# A helical minibinder against a MarR family regulator

A phenylalanine offers its aromatic ring from one helix of the target, a MarR family DNA-binding transcriptional regulator from Actinomycetes. All structures and outcomes described here were computed rather than measured, and real binding may differ.

Target sequence: MRTSAGDALTELVLPAFELNGEFLAAAKDIAEPAGLTPAWWQVLGATLDEPLAVAEIARRVGLGLARQSVQRTADILVEKGWAEYVDNPKHRRAKFLKPTTAGRATLGKLKNDQHAWADAVGKEVGLEELEQVRESIARIVAASRRYRGDSAV

Starting binder, 68 residues: DKDLELLKALLKELKKRGYPVDDEIAEKVIKYFKKLRRSFMANLEYAYETYGAEGALAYVAAIAEVFQ

Folding the sequences together gives this model.
Amino acid sequence: MRTSAGDALTELVLPAFELNGEFLAAAKDIAEPAGLTPAWWQVLGATLDEPLAVAEIARRVGLGLARQSVQRTADILVEKGWAEYVDNPKHRRAKFLKPTTAGRATLGKLKNDQHAWADAVGKEVGLEELEQVRESIARIVAASRRYRGDSAV
Amino acid sequence: DKDLELLKALLKELKKRGYPVDDEIAEKVIKYFKKLRRSFMANLEYAYETYGAEGALAYVAAIAEVFQ
Repeated sequence: MRTSAGDALTELVLPAFELNGEFLAAAKDIAEPAGLTPAWWQVLGATLDEPLAVAEIARRVGLGLARQSVQRTADILVEKGWAEYVDNPKHRRAKFLKPTTAGRATLGKLKNDQHAWADAVGKEVGLEELEQVRESIARIVAASRRYRGDSAV
Repeated sequence: DKDLELLKALLKELKKRGYPVDDEIAEKVIKYFKKLRRSFMANLEYAYETYGAEGALAYVAAIAEVFQ
């Protein structure tokens, strides 16, 4: 039999999936007119500030993306002309992915639409409430990781 | 309804693999999908793009687990 706190945590599972799905649906609406999926946008965007190896992209975009999946996405982005591989002078087996001029232009368009969405939805919900939600999510994630034995790094 | 057919196939595959997805649980997942189709499919598509068929199965399994 679960405690009241355990029940309350369990009741967050479906709302958390719904929230994640809503964010992905919004990202899909923004990215699809440019021919990208949310995953392709995520990988391409990770390289905007500096060229990155696929392994580093996988680490930065989170635990949800396996290196093999990021490699496949990178190859697609290169094929479509949004990204290119460049040699890593320090490690000849690992190439860096960087956006092309076309890739940067596409990211700029998506950024503008993302900002419009974020501003509209954020205004409706409110800054204070959004900050509280973010803090609560971080605490839940950290507590679960401690229970499972993972170290926060 | 291609999305529903895909979901039914994923539920059948989970049952074949030994996950506890009887007809009652499957019906609850389908009802949830119909209520929140867009969010559900966005999650499913992302999981598939990220982890392939195993990702899609894991997502459906996580939803089914809530209805246990």

That phenylalanine, target F17, lay against Y59, A62 and I63 of the binder's third helix. The binder's second helix ran past target L14, E18, G21, L24 and A25, formed salt bridges with K28 and D29, and reached a region around T37, A39 and S69. Every mutation below was made in the binder, starting from the running best.

## The second helix and its neighbors

Trial 1 combined Y32K and E49D. Y32 had rested on target L14, while E49 had hydrogen-bonded to target T37 and S69 and lain against A39. With both in place, predicted binding fell, and the starting design was kept. No reliable pose emerged. Lysine may have covered the leucine poorly, or the shorter aspartate may have fallen short of its partners.

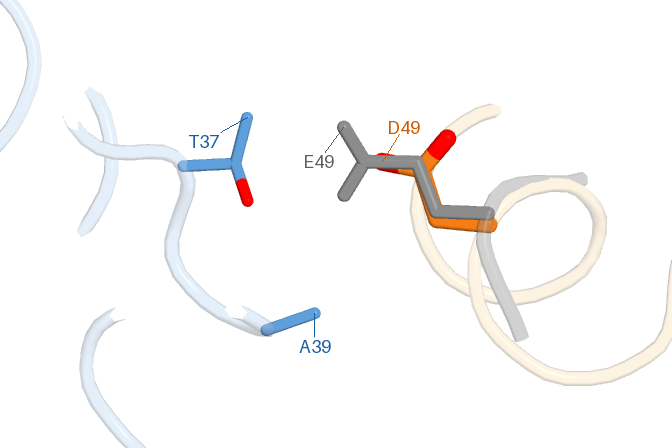
E49D beside target T37 and A39, with the old side chain gray, the new one orange and target residues blue. Here and below, any dashes link polar atoms that lie close in one sampled model; only those that persist from model to model count as bonds in the text.

Trial 2 introduced A42L and F67Y. A42 had touched target G21, L24 and A25, and F67 had touched target L14. According to the prediction, the pair made the binder better at holding the target, and this became the running best. L42 lay on target L24 and A25, while Y67 only grazed L14. Binder S39 loosened from target G21, and binder Y46 lost target A39 and Q42. Leucine may have buried more nonpolar surface, but the contacts did not readily explain the gain.

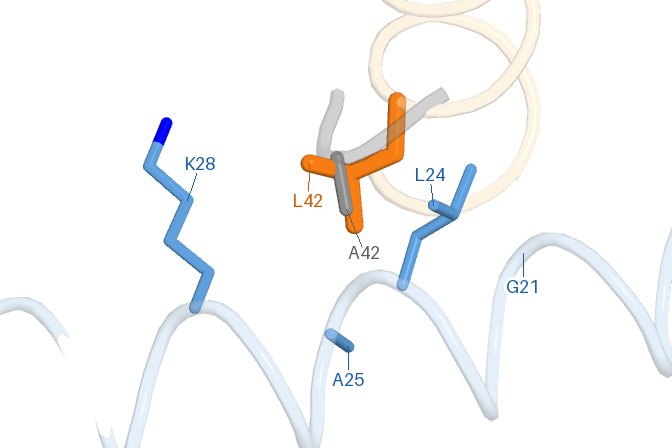
A42L beside target G21, L24, A25 and K28.

Trial 3 paired Y32F with S39A, removing a hydroxyl from each position. Y32 had lain on target L14, and S39 had brushed target F17, E18 and G21. The modeled interaction suffered greatly, and the variant was dropped. Its placement was uncertain, so the role of either hydroxyl remained unclear.

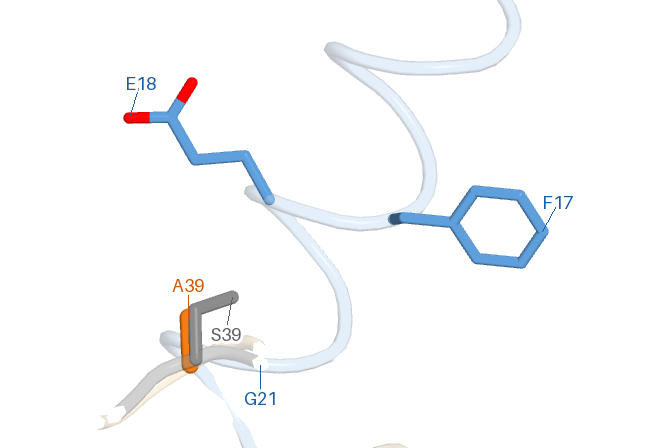
S39A beside target F17, E18 and G21.

Trial 4 joined S39A to L36T, replacing a leucine that had leaned on target E18. This variant probably bound less strongly, according to the model, and was not kept. A39 settled on target G21, and binder Y32 gained a hydrogen bond to the backbone of target L14. Binder E49 and T50 also gained contacts, but T36 scarcely reached target E18. That loosening may have outweighed the gains.

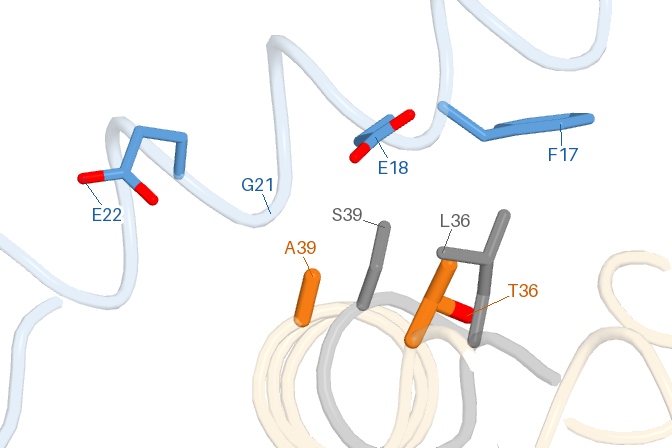
S39A and L36T beside target F17, E18, G21 and E22.

Trial 5 made Y48S, G52K and I63M. Neither Y48 nor the loop residue G52 had touched the target steadily, whereas I63 had sat on target L14 and F17. Modeling suggested that the binder lost much of its affinity, and the mutations were discarded. No dependable pose was found. Flexible methionine may have fitted less well than branched isoleucine, or losing glycine may have strained the loop.

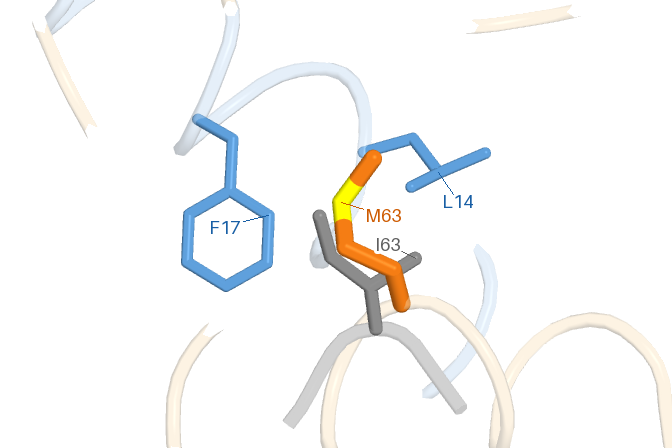
I63M beside target L14 and F17.

## The patch around target L24

Trial 6 combined L42A, Y46F and Y67F. L42 had covered target L24 and A25, Y46 had touched L24, and Y67 had skimmed L14. Seemingly, the variant's predicted affinity was far lower than that of the running best, which stayed. The complex was poorly defined. Since two mutations simply restored starting residues, suspicion fell on Y46F, which removed the hydroxyl available for bonding to target Q42 in the starting design.

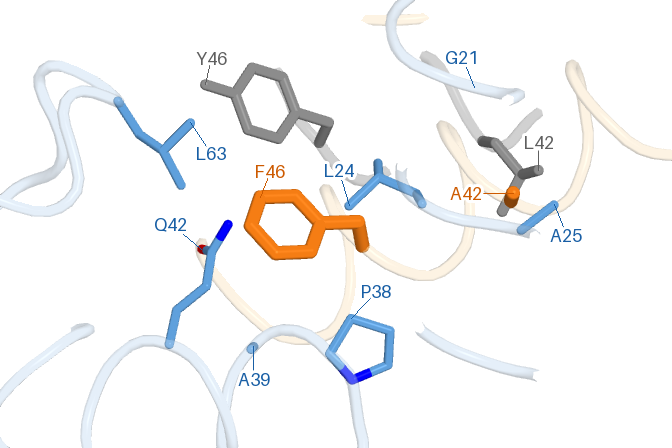
L42A and Y46F beside target L24, A25, A39 and Q42.

Trial 7 brought together Y32F, L42Y and E49F. Y32 had contacted target L14, L42 had contacted L24 and A25, and E49 by now only brushed target L65. With these in place, computed binding fell sharply, and the variant was rejected. The model could not seat it convincingly. A tyrosine at 42 may have been too bulky so close to the target helix, although either phenylalanine could have contributed.

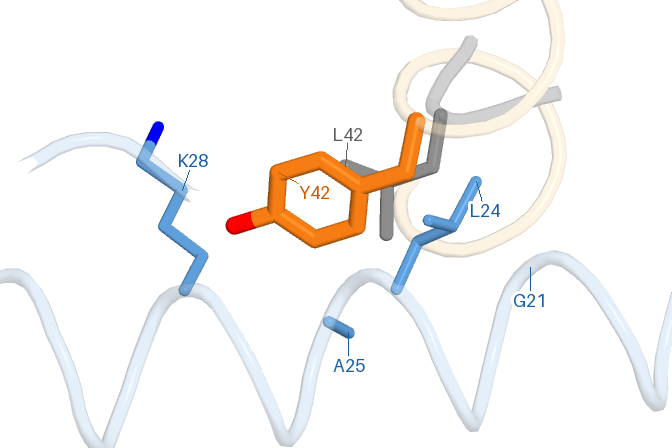
L42Y beside target G21, L24, A25 and K28.

Trial 8 made R38Y, L42I and Y59W. R38 had formed a salt bridge with target D29, L42 had lain on target L24 and A25, and Y59 on target F17. According to the prediction, the binder became much worse at holding the target, and none was kept. Without a trustworthy pose, the lost charge, the branching of isoleucine near the backbone and the bulk of tryptophan all remained possible causes.

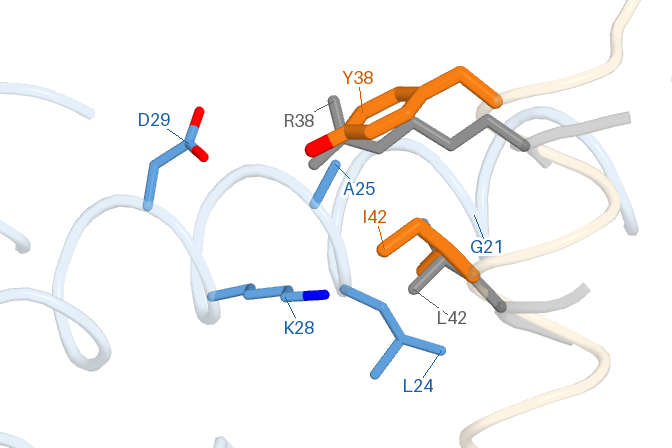
L42I and R38Y beside target L24, A25, K28 and D29.

Trial 9 combined L36T, S39A and Y67F. L36 had rested on target E18, with S39 lightly touching F17, E18 and G21, and Y67 lightly touching L14. The predicted interaction suffered, leaving the running best unchanged. No clear pose was obtained. Restoring phenylalanine at 67 had apparently not rescued the pair from trial 4.

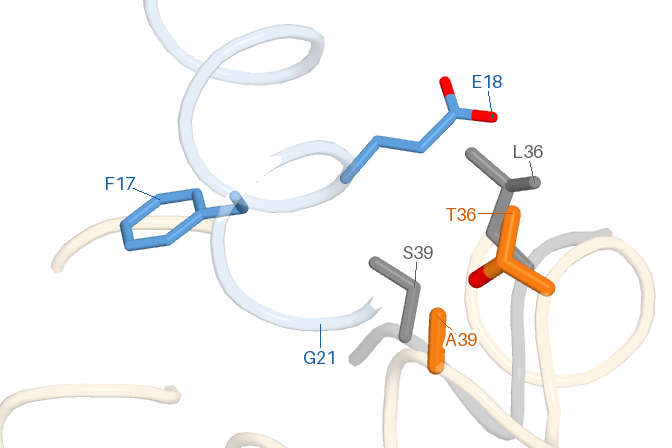
S39A and L36T beside target F17, E18 and G21.

## The target loop at L65 and the adjoining helices

Trial 10 introduced E49A and Y51P, at positions that had both only grazed target L65. The variant was expected to bind less strongly and was set aside. Its pose was unresolved. Proline lacks a backbone amide hydrogen and may have distorted the end of the second helix, while alanine removed a carboxylate that had bonded to target T37 in the starting design.

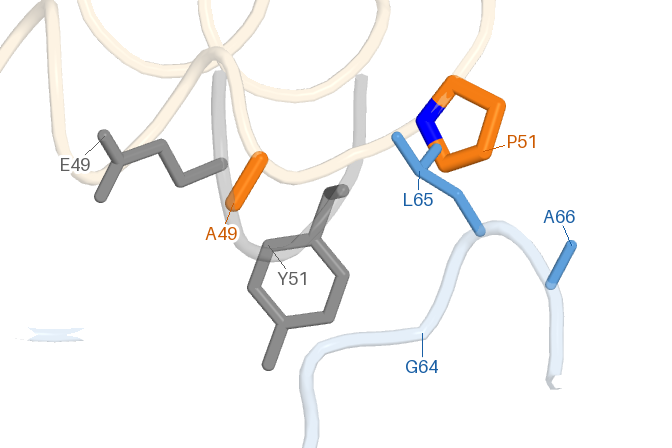
Y51P and E49A, laid onto the earlier design's pose, beside target G64, L65 and A66.

Trial 11 made L42V, Y46A and A62M. L42 and Y46 had shared target L24, L42 had also met A25, and A62 had faced target F17. Modeling suggested a large loss of affinity, and the running best stood. No firm arrangement emerged. Shrinking two side chains may have uncovered target L24, while methionine may have crowded F17.

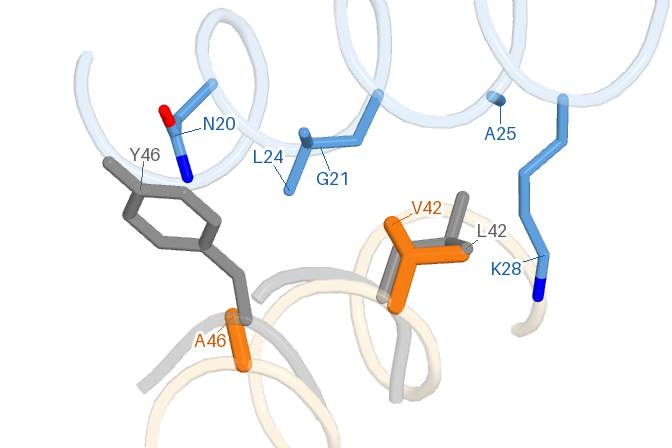
L42V and Y46A beside target N20, G21, L24, A25 and K28.

Trial 12 paired R38N with E49N, replacing the partner of target D29 and a glutamate in faint contact with target L65. The variant's computed affinity appeared lower than that of the running best, and it was dropped. There was no reliable pose to inspect. Short, neutral asparagine may have lacked the reach or charge useful at either position.

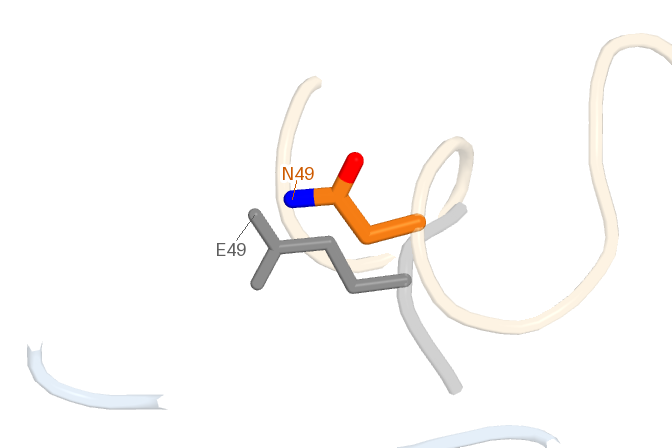
E49N, with no target residue close enough to be drawn.

## The target helix from L14 to A25

Trial 13 combined Y32F and Y48L. Y32 had lain against target L14, and Y48 had made no lasting target contact. With both in place, predicted binding fell, and neither was retained. The pose was again uncertain. Every variant carrying Y32F had now lost ground, hinting that the hydroxyl mattered, although this mutation was never tested alone.

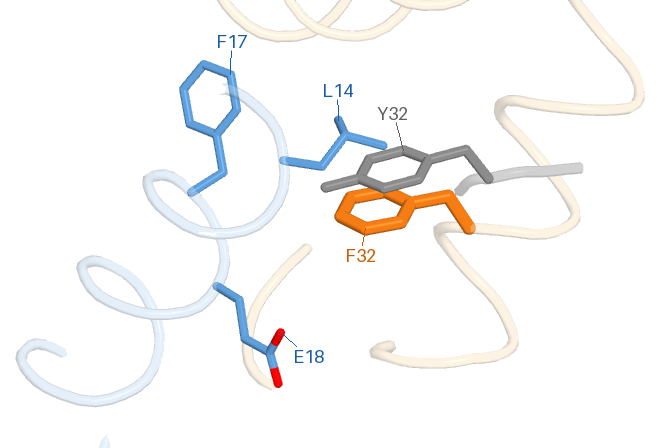
Y32F beside target L14, F17 and E18.

Trial 14 made S39A, L42A and Y51G. S39 had skimmed target F17, E18 and G21, L42 had covered L24 and A25, and Y51 had brushed L65. According to the prediction, the binder became far better at holding the target, and this became the running best.

Binder A39 nestled on target G21, A42 still reached target L24 and A25, and G51 lightly touched target S69. Binder Y32 gained a hydrogen bond to the backbone of target L14, and Y46 recovered its contact with target A39 and its hydrogen bond to Q42. Two alanines may have let the helices approach closely, since target G21 had no side chain to hold them apart. Yet S39A and L42A had each appeared in unsuccessful variants, so their pairing, or the glycine at the helix end, may have been what mattered.

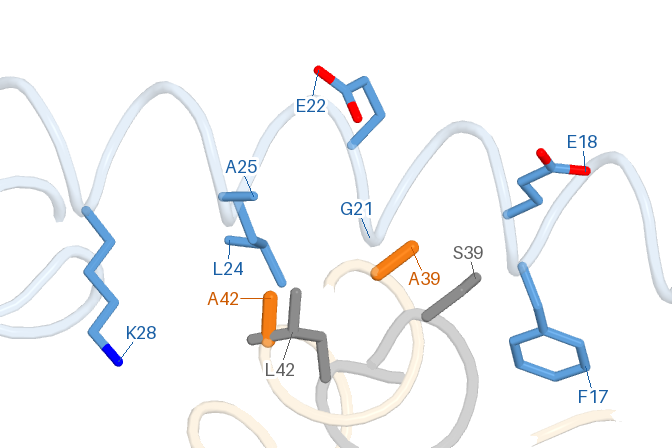
L42A and S39A beside target F17, E18, G21, L24 and A25.

Trial 15 introduced P20N and L36T. P20 lay in a binder loop with no steady target contact, and L36 had leaned on target E18. The modeled interaction benefited, and both mutations were carried forward. The new asparagine also made no steady contact. T36 stayed on target E18, binder A39 joined it, and Y32 gained a hydrogen bond to that residue's backbone. Threonine may have suited the closer fit made possible by trial 14, unlike the setting of trials 4 and 9, though the loop mutation could also have helped.

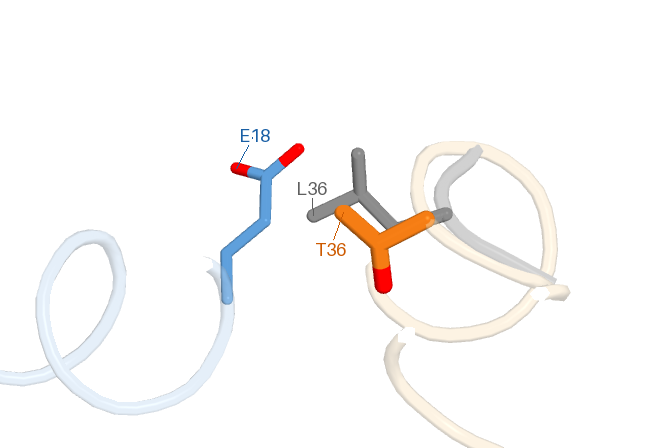
L36T beside target E18.

Trial 16 combined T36N, Y46L and A62W. T36 had touched target E18, and A62 target F17. Y46 had lain against target L24, A39 and Q42, hydrogen-bonding to the last. The variant probably bound far less strongly, by prediction, and was discarded. No convincing pose remained. Leucine could not supply the tyrosine's hydrogen bond, and tryptophan may have collided with target F17.

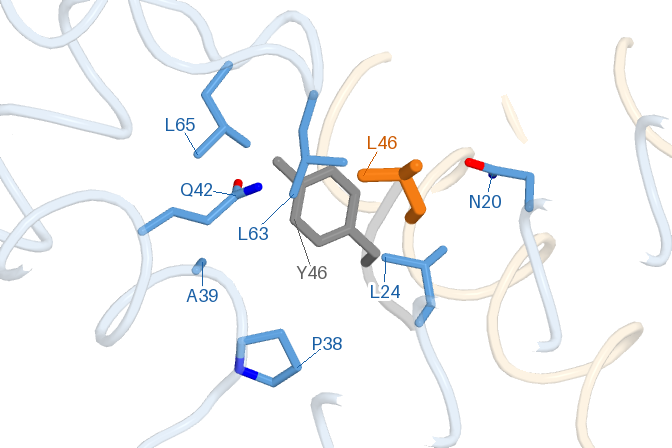
Y46L beside target L24, P38, A39 and Q42.

## The charged edge at target K28 and D29

Trial 17 paired R38H with Y59L. R38 had bridged to target D29, and Y59 had rested on target F17. Modeling suggested that the binder retained about the same affinity, and the running best stayed. H38 merely grazed target A25, while L59 still met F17. Binder Y46 gained contact with target P38 and L65, and I63 lost target L14. The salt bridge and the ring at 59 thus seemed dispensable, unless gains had offset their loss.

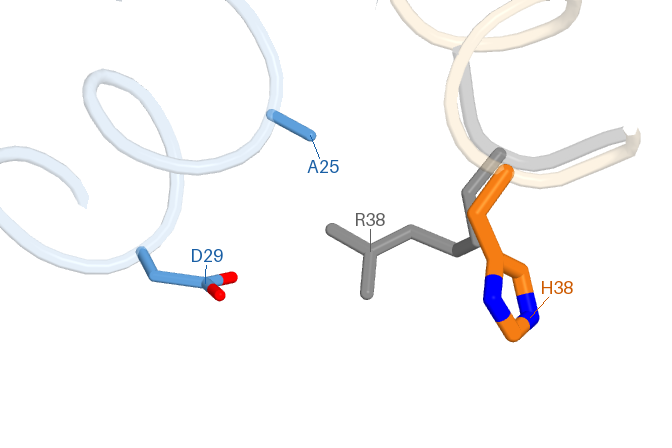
R38H beside target A25 and D29.

Trial 18 made E45L and E49A. E45 had formed a salt bridge with target K28. E49 had hydrogen-bonded to target T37 and W40 and lain against T37 and A39. Seemingly, the variant's predicted affinity was far lower than that of the running best, and it was rejected. L45 had no steady target contact, A49 only brushed target A39 and S69, and Y32 lost its bond to target E18. New contacts from binder A42 to target G21 and from T50 to target A66 apparently could not replace the two carboxylates, whose separate contributions remained unknown.

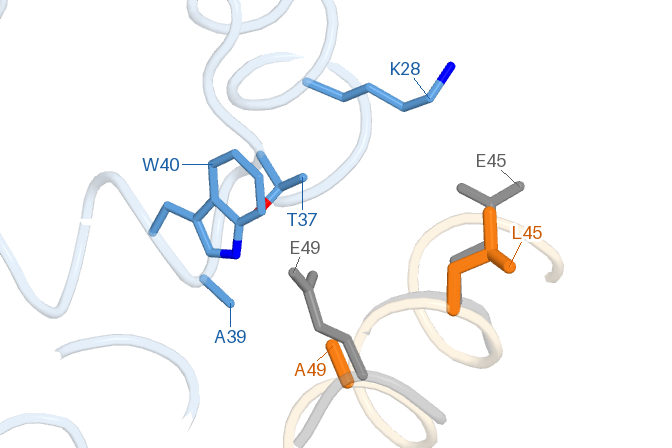
E49A and E45L beside target K28, T37, A39 and W40.

## What the target wants from a binder

The best design overall came from trial 15. It carried P20N, L36T, S39A, Y51G and F67Y, with position 42 back at alanine. It was predicted to bind far better than the start, with a confidently modeled interface.

Final sequence: DKDLELLKALLKELKKRGYNVDDEIAEKVIKYFKKTRRAFMANLEYAYETGGAEGALAYVAAIAEVYQ

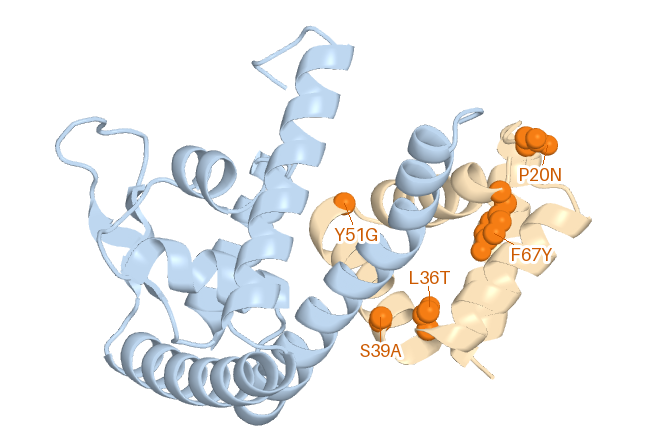
The final complex, with the target pale blue, the binder pale orange and side chains that differ from the start as orange spheres.

The predictions favored small side chains at binder positions 39 and 42, facing target G21, L24 and A25, together with glycine at 51 and, in that setting, threonine at 36 against target E18. Tyrosines at 32 and 46 supplied both packing and hydrogen bonds, the first at target L14 and E18, the second around L24, A39 and Q42. Binder N43, never varied, bonded to target N20 and the backbone of F17 and G21. Glutamates at 45 and 49 served target K28 and the T37 and W40 pair, while arginine at 38 seemed more negotiable. On the third helix, Y59, A62, I63, V66 and Y67 provided nonpolar cover for target V13, L14 and F17, with leucine apparently tolerated at 59.

The predictions disfavored variants that replaced Y32 or Y46, removed the glutamates, put an aromatic or beta-branched residue at 42, enlarged A62 or placed proline at 51. Because every trial changed several residues, these preferences applied most firmly to the combinations tested.